# Fitting a minibinder to the strands of PagC

How does a small protein grip a sheet of greasy side chains? The site on PagC, a virulence membrane protein of Salmonella typhimurium, consists mostly of β-strands bearing aromatic and aliphatic residues. Such a surface offers few charges or hydrogen-bonding groups to steer a partner into place.

The target sequence was: DTNAFSVGYAQSKVQDFKNIRGVNVKYRYEDDSPVSFISSLSYLYGDRQASGSVEPEGIHYHDKFEVKYGSLMVGPAYRLSDNFSLYALAGVGTVKATFKEHSTQDGDSFSNKISSRKTGFAWGAGVQMNPLENIVVDVGYEGSNISSTKINGFNVGVGYRF

The 73-residue starting minibinder was: DETMKFAKKFAKFVRNNFLNSPNGIEIVEEKEGDDYVYYYFKDKKTGFEIYFLVEKDPDDGSIFIALSIRPAQ

This is the structural model for those sequences.
């Protein structure tokens, strides 16, 4: 039996927003069977900010919209050779969107913060390579559709099998 | 911070899996602070050195996780 952990970079595109980025980690448990168990955790972040003025009223504003995405997926992996495996994943993704606004006019200020969290189905697929028995290289795809917003991306990582 | 608390629990899961391995993986160094956890493992069978870091950015609160693997010197 072997255990493997991998850590990698994740980048996803959030529909109608921008790319968000962060970390992906995977855990794999493998026995003598060519079919094994793999799980995946991702955490990604991105924001957009806007500032400006409305004249002649003298209004100055700063707005920030941020997105935090997390996912947990599990599924089977299949070992094709000593050096190569494929996997498929399904699970859940969650997104927290936060809008922060701040404005000033003639020395007065206004601030507001609105946030919301939605959860939906997530799926993934990828490959794990073993250039050496104890070394993992992982390349994966992850997709989710949360409240009709598509989030799609990739992750690449390295790991240790023991 | 609940995200960092979860990340530290994940780090402990990693640590315990490495140390419970029958392959004789030892922890050479470990450090923990309010905003980070760091482990340095050595696999005595293979000689590989494994470095694991979880870190919270103090400015924006984002979590960084890294795993580095180096061959025997």
């Amino acid at each position: 039996d072997t255990n493997a952990f991998s850590v990698g970079y994740a980048q996803s595109k959030v529909q109608d927003f921008k790319n968000i980025r962060g970390v992906n980690v995977k855990y794999r448990y493998e026995d003598d069977s060519p079919v094994s168990f793999i799980s995946s955790l991702s955490y990604l972040y991105g924001d957009r900010q806007a500032s400006g003025s409305v004249e002649p009223e003298g209004i100055h504003y700063h707005d920030k919209f941020e997105v935090k995405y997390g996912s947990l997926m599990v599924g089977p992996a299949y070992r094709l050779s000593d050096n190569f495996s494929l996997y498929a994943l399904a699970g859940v993704g969650t997104v927290k969107a936060t809008f922060k606004e701040h404005s000033t006019q003639d020395g007065d200020s206004f601030s507001n913060k609105i946030s919301s969290r939605k959860t939906g189905f997530a799926w993934g697929a990828g490959v794990q390579m073993n250039p050496l028995e104890n070394i993992v290289v992982d390349v994966g795809y992850e997709g989710s559709n949360i409240s009709s917003t598509k989030i799609n991306g990739f992750n690449v990582g390295v790991g240790y099998r023991f | 911070d609940e995200t960092m608390k979860f990340a530290k629990k994940f780090a402990k899961f990693v640590r315990n899996n490495f140390l419970n391995s029958p392959n004789g993986i030892e922890i050479v160094e470990e450090k923990e602070g309010d905003d980070y956890v760091y482990y340095y493992f050595k696999d005595k069978k293979t000689g590989f050195e494994i470095y694991f870091l979880v870190e919270k950015d103090p400015d924006d609160g984002s979590i960084f996780i890294a795993l580095s693997i180096r061959p025997a010197q």

Every structure and binding outcome described here was predicted by computation, and none was measured in an assay.

Initially, the binder's first helix lay across target F5, V25, L41, Y160 and F162. Its sheet reached target V7, V23, I135 and G159 as well, and binder D43 and T46 hydrogen-bonded to target Y160. At each step, a script chose mutations to make in the current lead, the best binder so far.

## Step 1: F48S

Binder F48, on the third strand, rested against target I135 and Y160. Replacing it with serine left predicted affinity about the same, and the starting design remained the current lead. The serine kept target Y160, lost I135 and hydrogen-bonded to N134, while binder F10 gained target F5. The new contacts may have offset the missing ring.

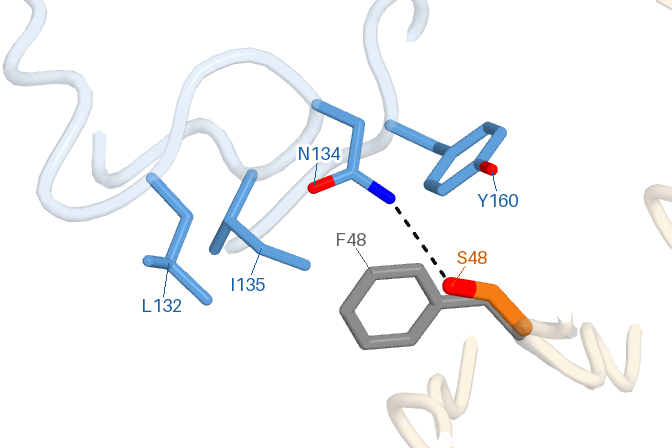
F48S beside target L132, N134, I135 and Y160, with the old side chain gray, the new one orange and target residues blue. These views use one predicted model apiece and draw its polar contacts as dashes; the discussion ignores those that don't recur across predictions.

## Step 2: T3A, V14M and N17H

These mutations all fell in the first helix, where V14 and N17 touched target F5 and T3 had no consistent partner. The modelled interaction got much stronger, and this design became the current lead. A3 now met target Y43, M14 stayed on target F5, and H17 spanned target F5 and F162. Binder F10 also reached target F5. Larger side chains plausibly enclosed that ring better, although this step alone could not apportion the credit.

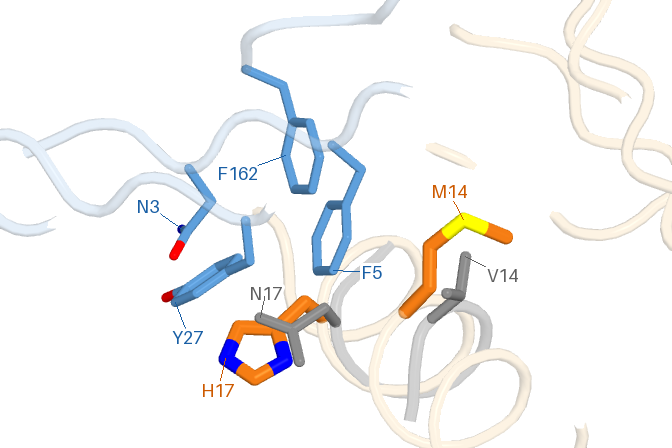
N17H and V14M with target N3, F5, Y27 and F162.

## Step 3: F18V

Valine replaced helix residue F18, which sat among target F5, Y160 and F162. The variant was far less likely to bind, by the model, and was dropped. It could not be placed reliably on the target, perhaps because valine is too short to bridge those aromatic rings.

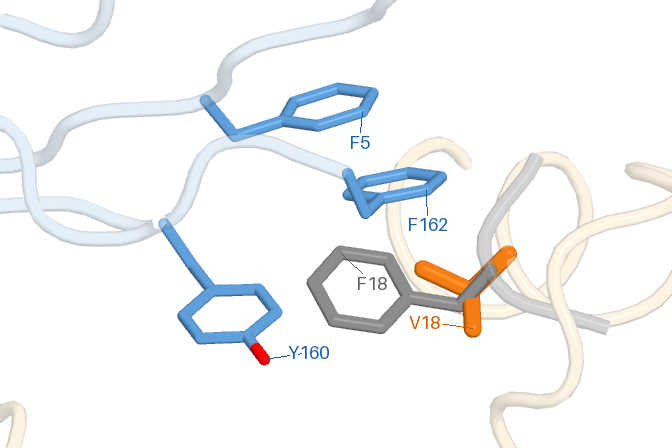
F18V with target F5, Y160 and F162.

## Step 4: I50L, I63W and I69T

In the binder's sheet, I50 contacted target Y160, I63 grazed target V23, and I69 lay against target I135, G159 and Y160. With all three mutated, predicted affinity fell steeply, so the current lead stood. No dependable binding arrangement emerged. A polar threonine in a nonpolar patch or a bulky tryptophan could have been responsible, but the effects were not separated.

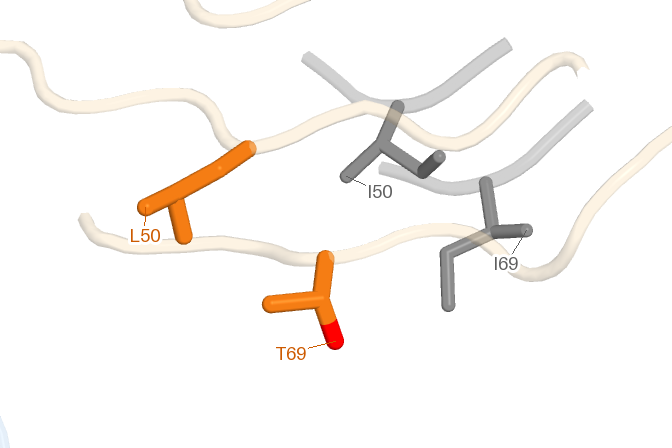
I69T and I50L, with the previous binder superimposed on the new pose and no target residues drawn.

## Step 5: F10V, H17M and I63L

Before these mutations, binder F10 covered target F5 and V25, H17 touched target F5 and F162, and I63 brushed target V23. The combination underperformed badly in silico and was discarded. V10, M17 and L63 contacted target L41, F162 and Y43, respectively. Binder A3 lost target Y43, and F18 lost target Y160. Neither mutated helix position reached target F5 any longer, which may explain the decline.

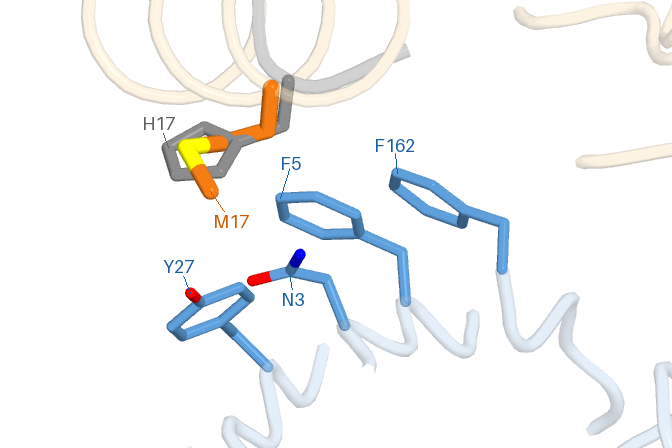
H17M with target N3, F5, Y27 and F162.

## Step 6: L67Y

On the fourth strand, binder L67 lay over target V7 and G159. With tyrosine there, the design was expected to be a much weaker binder and was not kept. Y67 retained those contacts, added target S6 and V158, and hydrogen-bonded to the backbone of target F5. However, binder A3, F13 and F18 lost target Y43, Y27 and F5, respectively. The large ring probably gained its local contacts at the expense of the helix's fit.

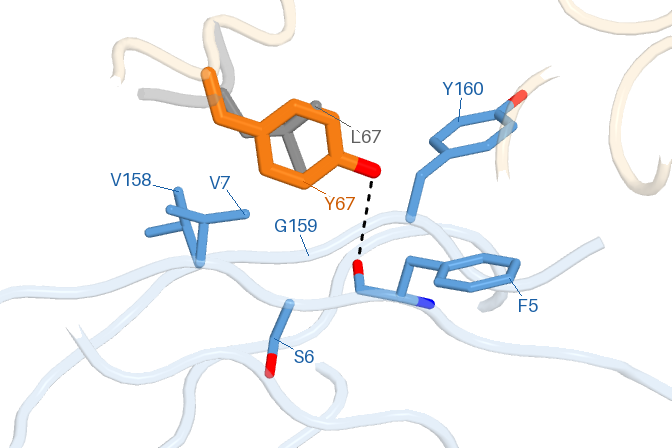
L67Y with target F5, S6, V7, V158, G159 and Y160.

## Step 7: F10L

Leucine took the place of helix residue F10, whose ring met target F5 and V25. Predicted affinity fell, and phenylalanine stayed. L10 held only target V25, while binder A3 lost target Y43 and I69 lost target I135. A new hydrogen bond from the backbone of binder D60 to target K68 apparently could not make up for the reduced packing.

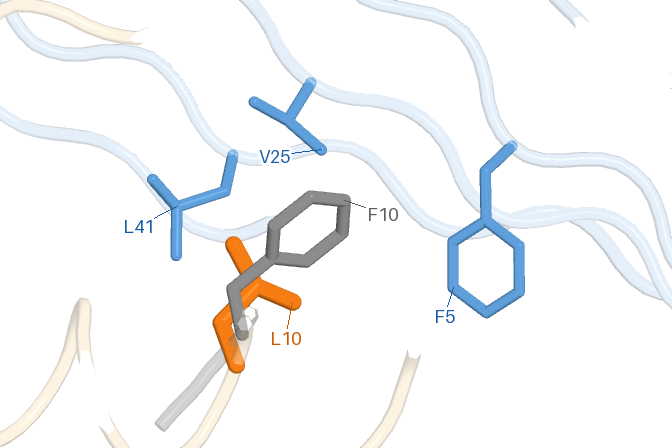
F10L with target F5, V25 and L41.

## Step 8: M14W

Binder M14, which leaned from the helix onto target F5, became tryptophan. The modelled interaction got far weaker, and the mutation was rejected. The resulting pose was too uncertain for contacts to be read. A rigid double ring may not fit where a flexible methionine did.

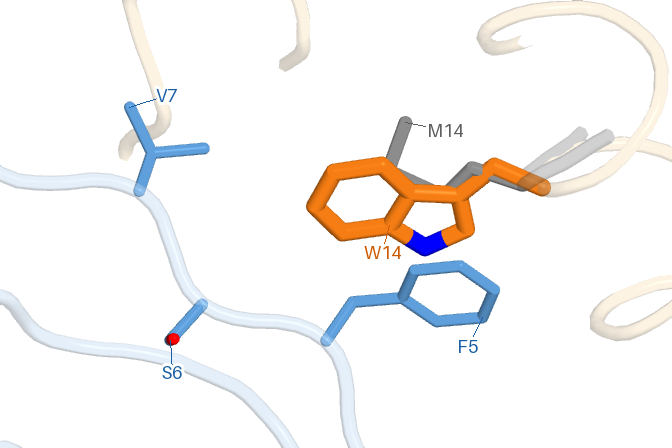
M14W with target F5, S6 and V7.

## Step 9: M14V

The same methionine, still on target F5, was returned to the original valine. This design was much less likely to bind, by the model, so M14 was retained. Valine still touched target F5, but binder A3 lost target Y43 and I65 lost target V23. The reversion suggested that V14M had contributed in step 2, possibly because methionine's reach let the rest of the binder settle.

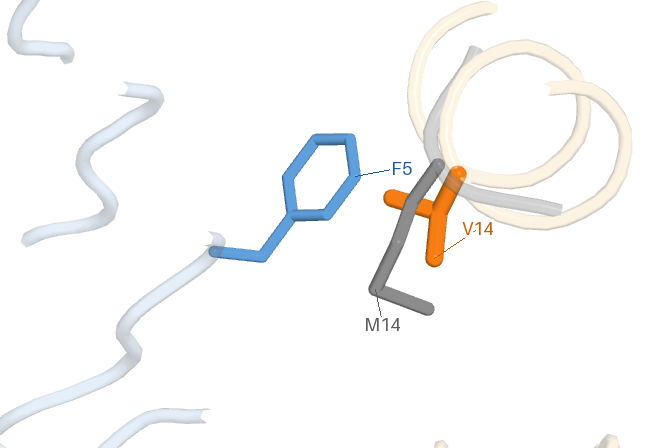
M14V next to target F5.

## Step 10: I63L

Fourth-strand residue I63 made only glancing contact with target V23. Leucine there performed about equally in silico and was not adopted. It skimmed target V23 and Y43, while binder H17 lost target F162 and I65 lost target V25. This tolerance pointed to the helix mutations as the likelier cause of the decline in step 5.

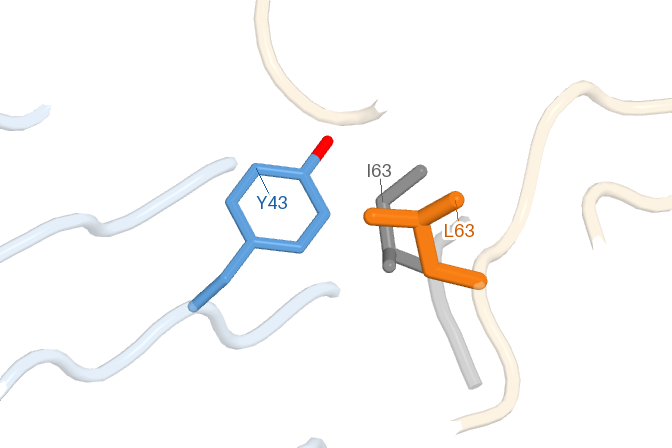
I63L next to target Y43.

## Step 11: L67M

Binder L67, over target V7 and G159, was this time changed to methionine. Predicted affinity rose, making this design the current lead. M67 had the same partners, and binder H17 lost target F162, so the contacts did not explain the gain. An unbranched chain may simply have conformed better to the shallow surface at the glycine.

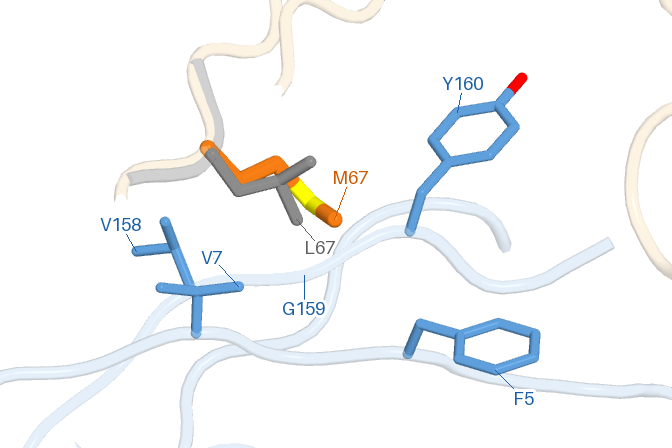
L67M with target F5, V7, V158, G159 and Y160.

## Step 12: I65L

Nearby on the fourth strand, I65 covered target V7, V23 and V25. With leucine, the modelled interaction was essentially unchanged, and the current lead kept its isoleucine. L65 touched only target V23, binder I63 lost target Y43, and binder F48 gained target N134. The exact packing here seemed to matter little.

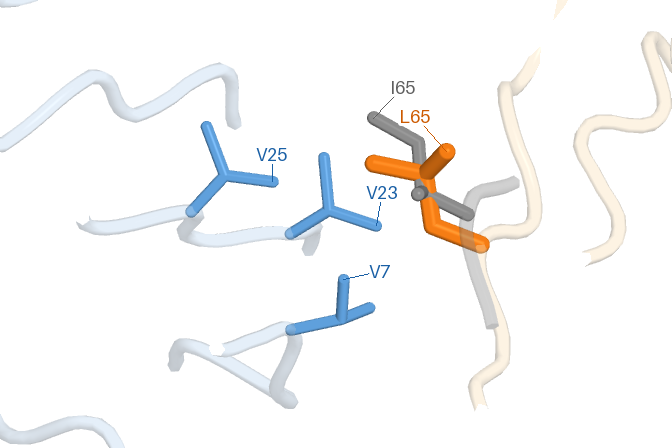
I65L with target V7, V23 and V25.

## Step 13: M14V, H17Q and M67L

Binder M14 and H17 both contacted target F5, and M67 sat on target V7 and G159. Mutating them together made predicted affinity fall sharply, and none of the changes was carried forward. The model found no convincing placement. Each reversion undid a previously favored methionine, which could account for the result and left glutamine's own effect unknown.

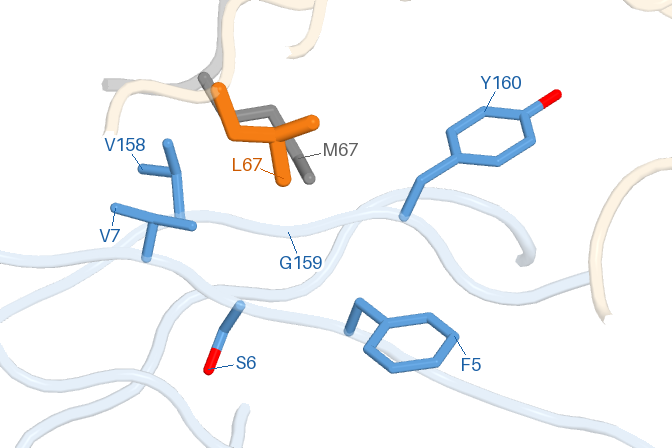
M67L with target F5, S6, V7, V158, G159 and Y160.

## Step 14: F10L

Binder F10, still against target F5 and V25, was again replaced by leucine, now with M67 present. The variant underperformed the current lead in silico and was set aside. L10 touched target V25 and L41 but missed F5. Binder F6 gained target L41 and H17 regained target F162, yet A3 and I69 lost the same contacts as in step 7. The repeat suggested that the ring's reach to target F5 mattered.

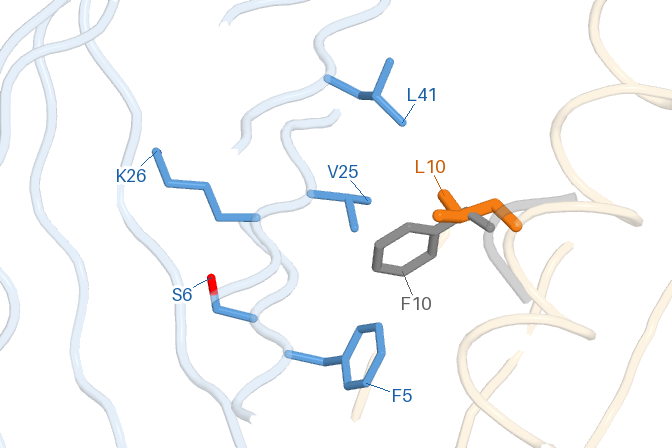
F10L with target F5, S6, V25, K26 and L41.

## Step 15: F18W

Tryptophan was substituted for binder F18, amid target F5, Y160 and F162. The result was expected to be a far weaker binder, and F18 remained. No trustworthy pose was obtained. Since valine had also fared poorly, this aromatic cluster seemed to need something close to phenylalanine's size and shape.

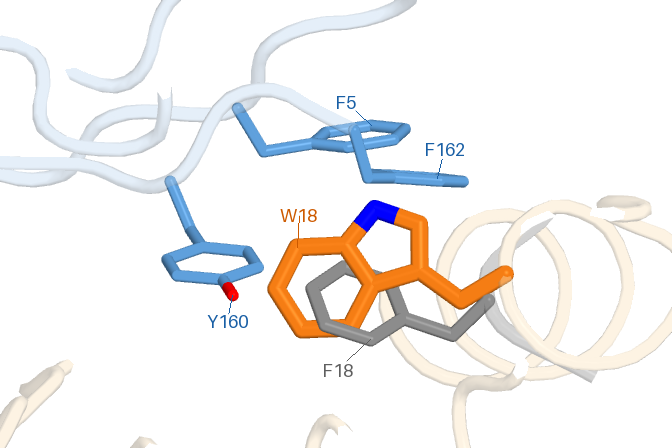
F18W with target F5, Y160 and F162.

## Step 16: F6I

Helix residue F6 had touched target L41 at the start but had no persistent contact in the current lead. The isoleucine variant outperformed that design in silico and was kept. I6 only grazed target L41, so direct contacts offered little explanation. A smaller side chain may have let the helix sit more comfortably.

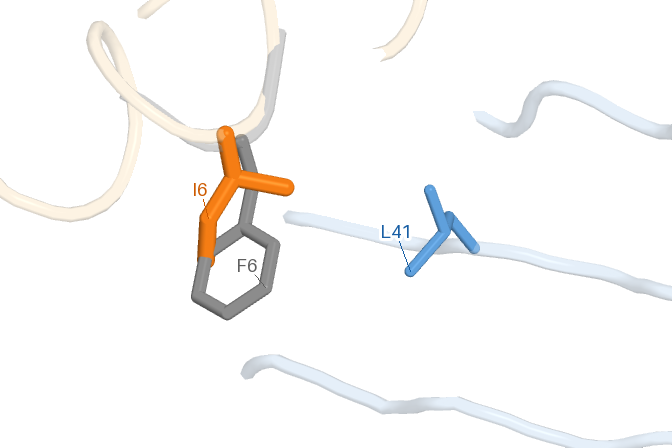
F6I next to target L41.

## The final design

The best design overall carried T3A, F6I, V14M, N17H and L67M: DEAMKIAKKFAKFMRNHFLNSPNGIEIVEEKEGDDYVYYYFKDKKTGFEIYFLVEKDPDDGSIFIAMSIRPAQ

Its predicted affinity was far above that of the starting design, and its interface was modelled with confidence.

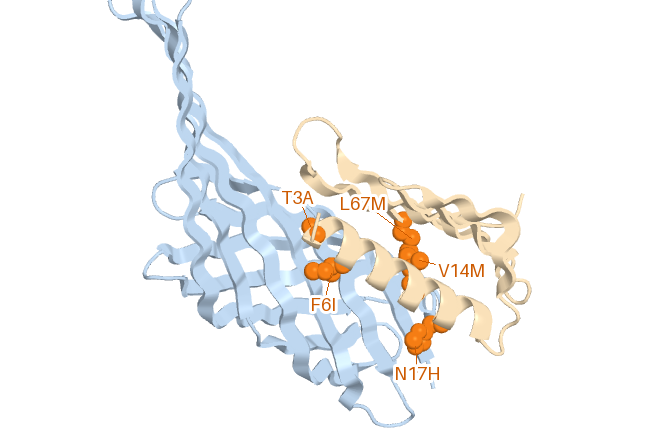
The final complex, with the target pale blue, the binder pale orange and side chains that differ from the start as orange spheres.

## What PagC wants from a binder

The predictions favored a closely fitted, largely nonpolar surround for target F5, supplied by binder F10, F13, M14, H17, F18 and M67. The clearest preferences were for phenylalanine at binder positions 10 and 18 and flexible methionine at 14 and 67. Isoleucine was preferred to phenylalanine at position 6. Binder A3 and H17 belonged to a favorable combination but were never tested alone.

Target Y160 formed another center, surrounded by binder F18, F48, I50 and I69 and hydrogen-bonded by D43 and T46, a pair that was never varied. There was some latitude in the binder's sheet, where serine at 48 and leucine at 63 or 65 made little predicted difference.

The predictions disfavored shortening binder positions 10, 14 or 18, and also disfavored tryptophan at 14 or 18 and tyrosine at 67. They favored side chains long enough to reach the target's rings, yet compact or flexible enough to let helix and sheet lie against PagC together.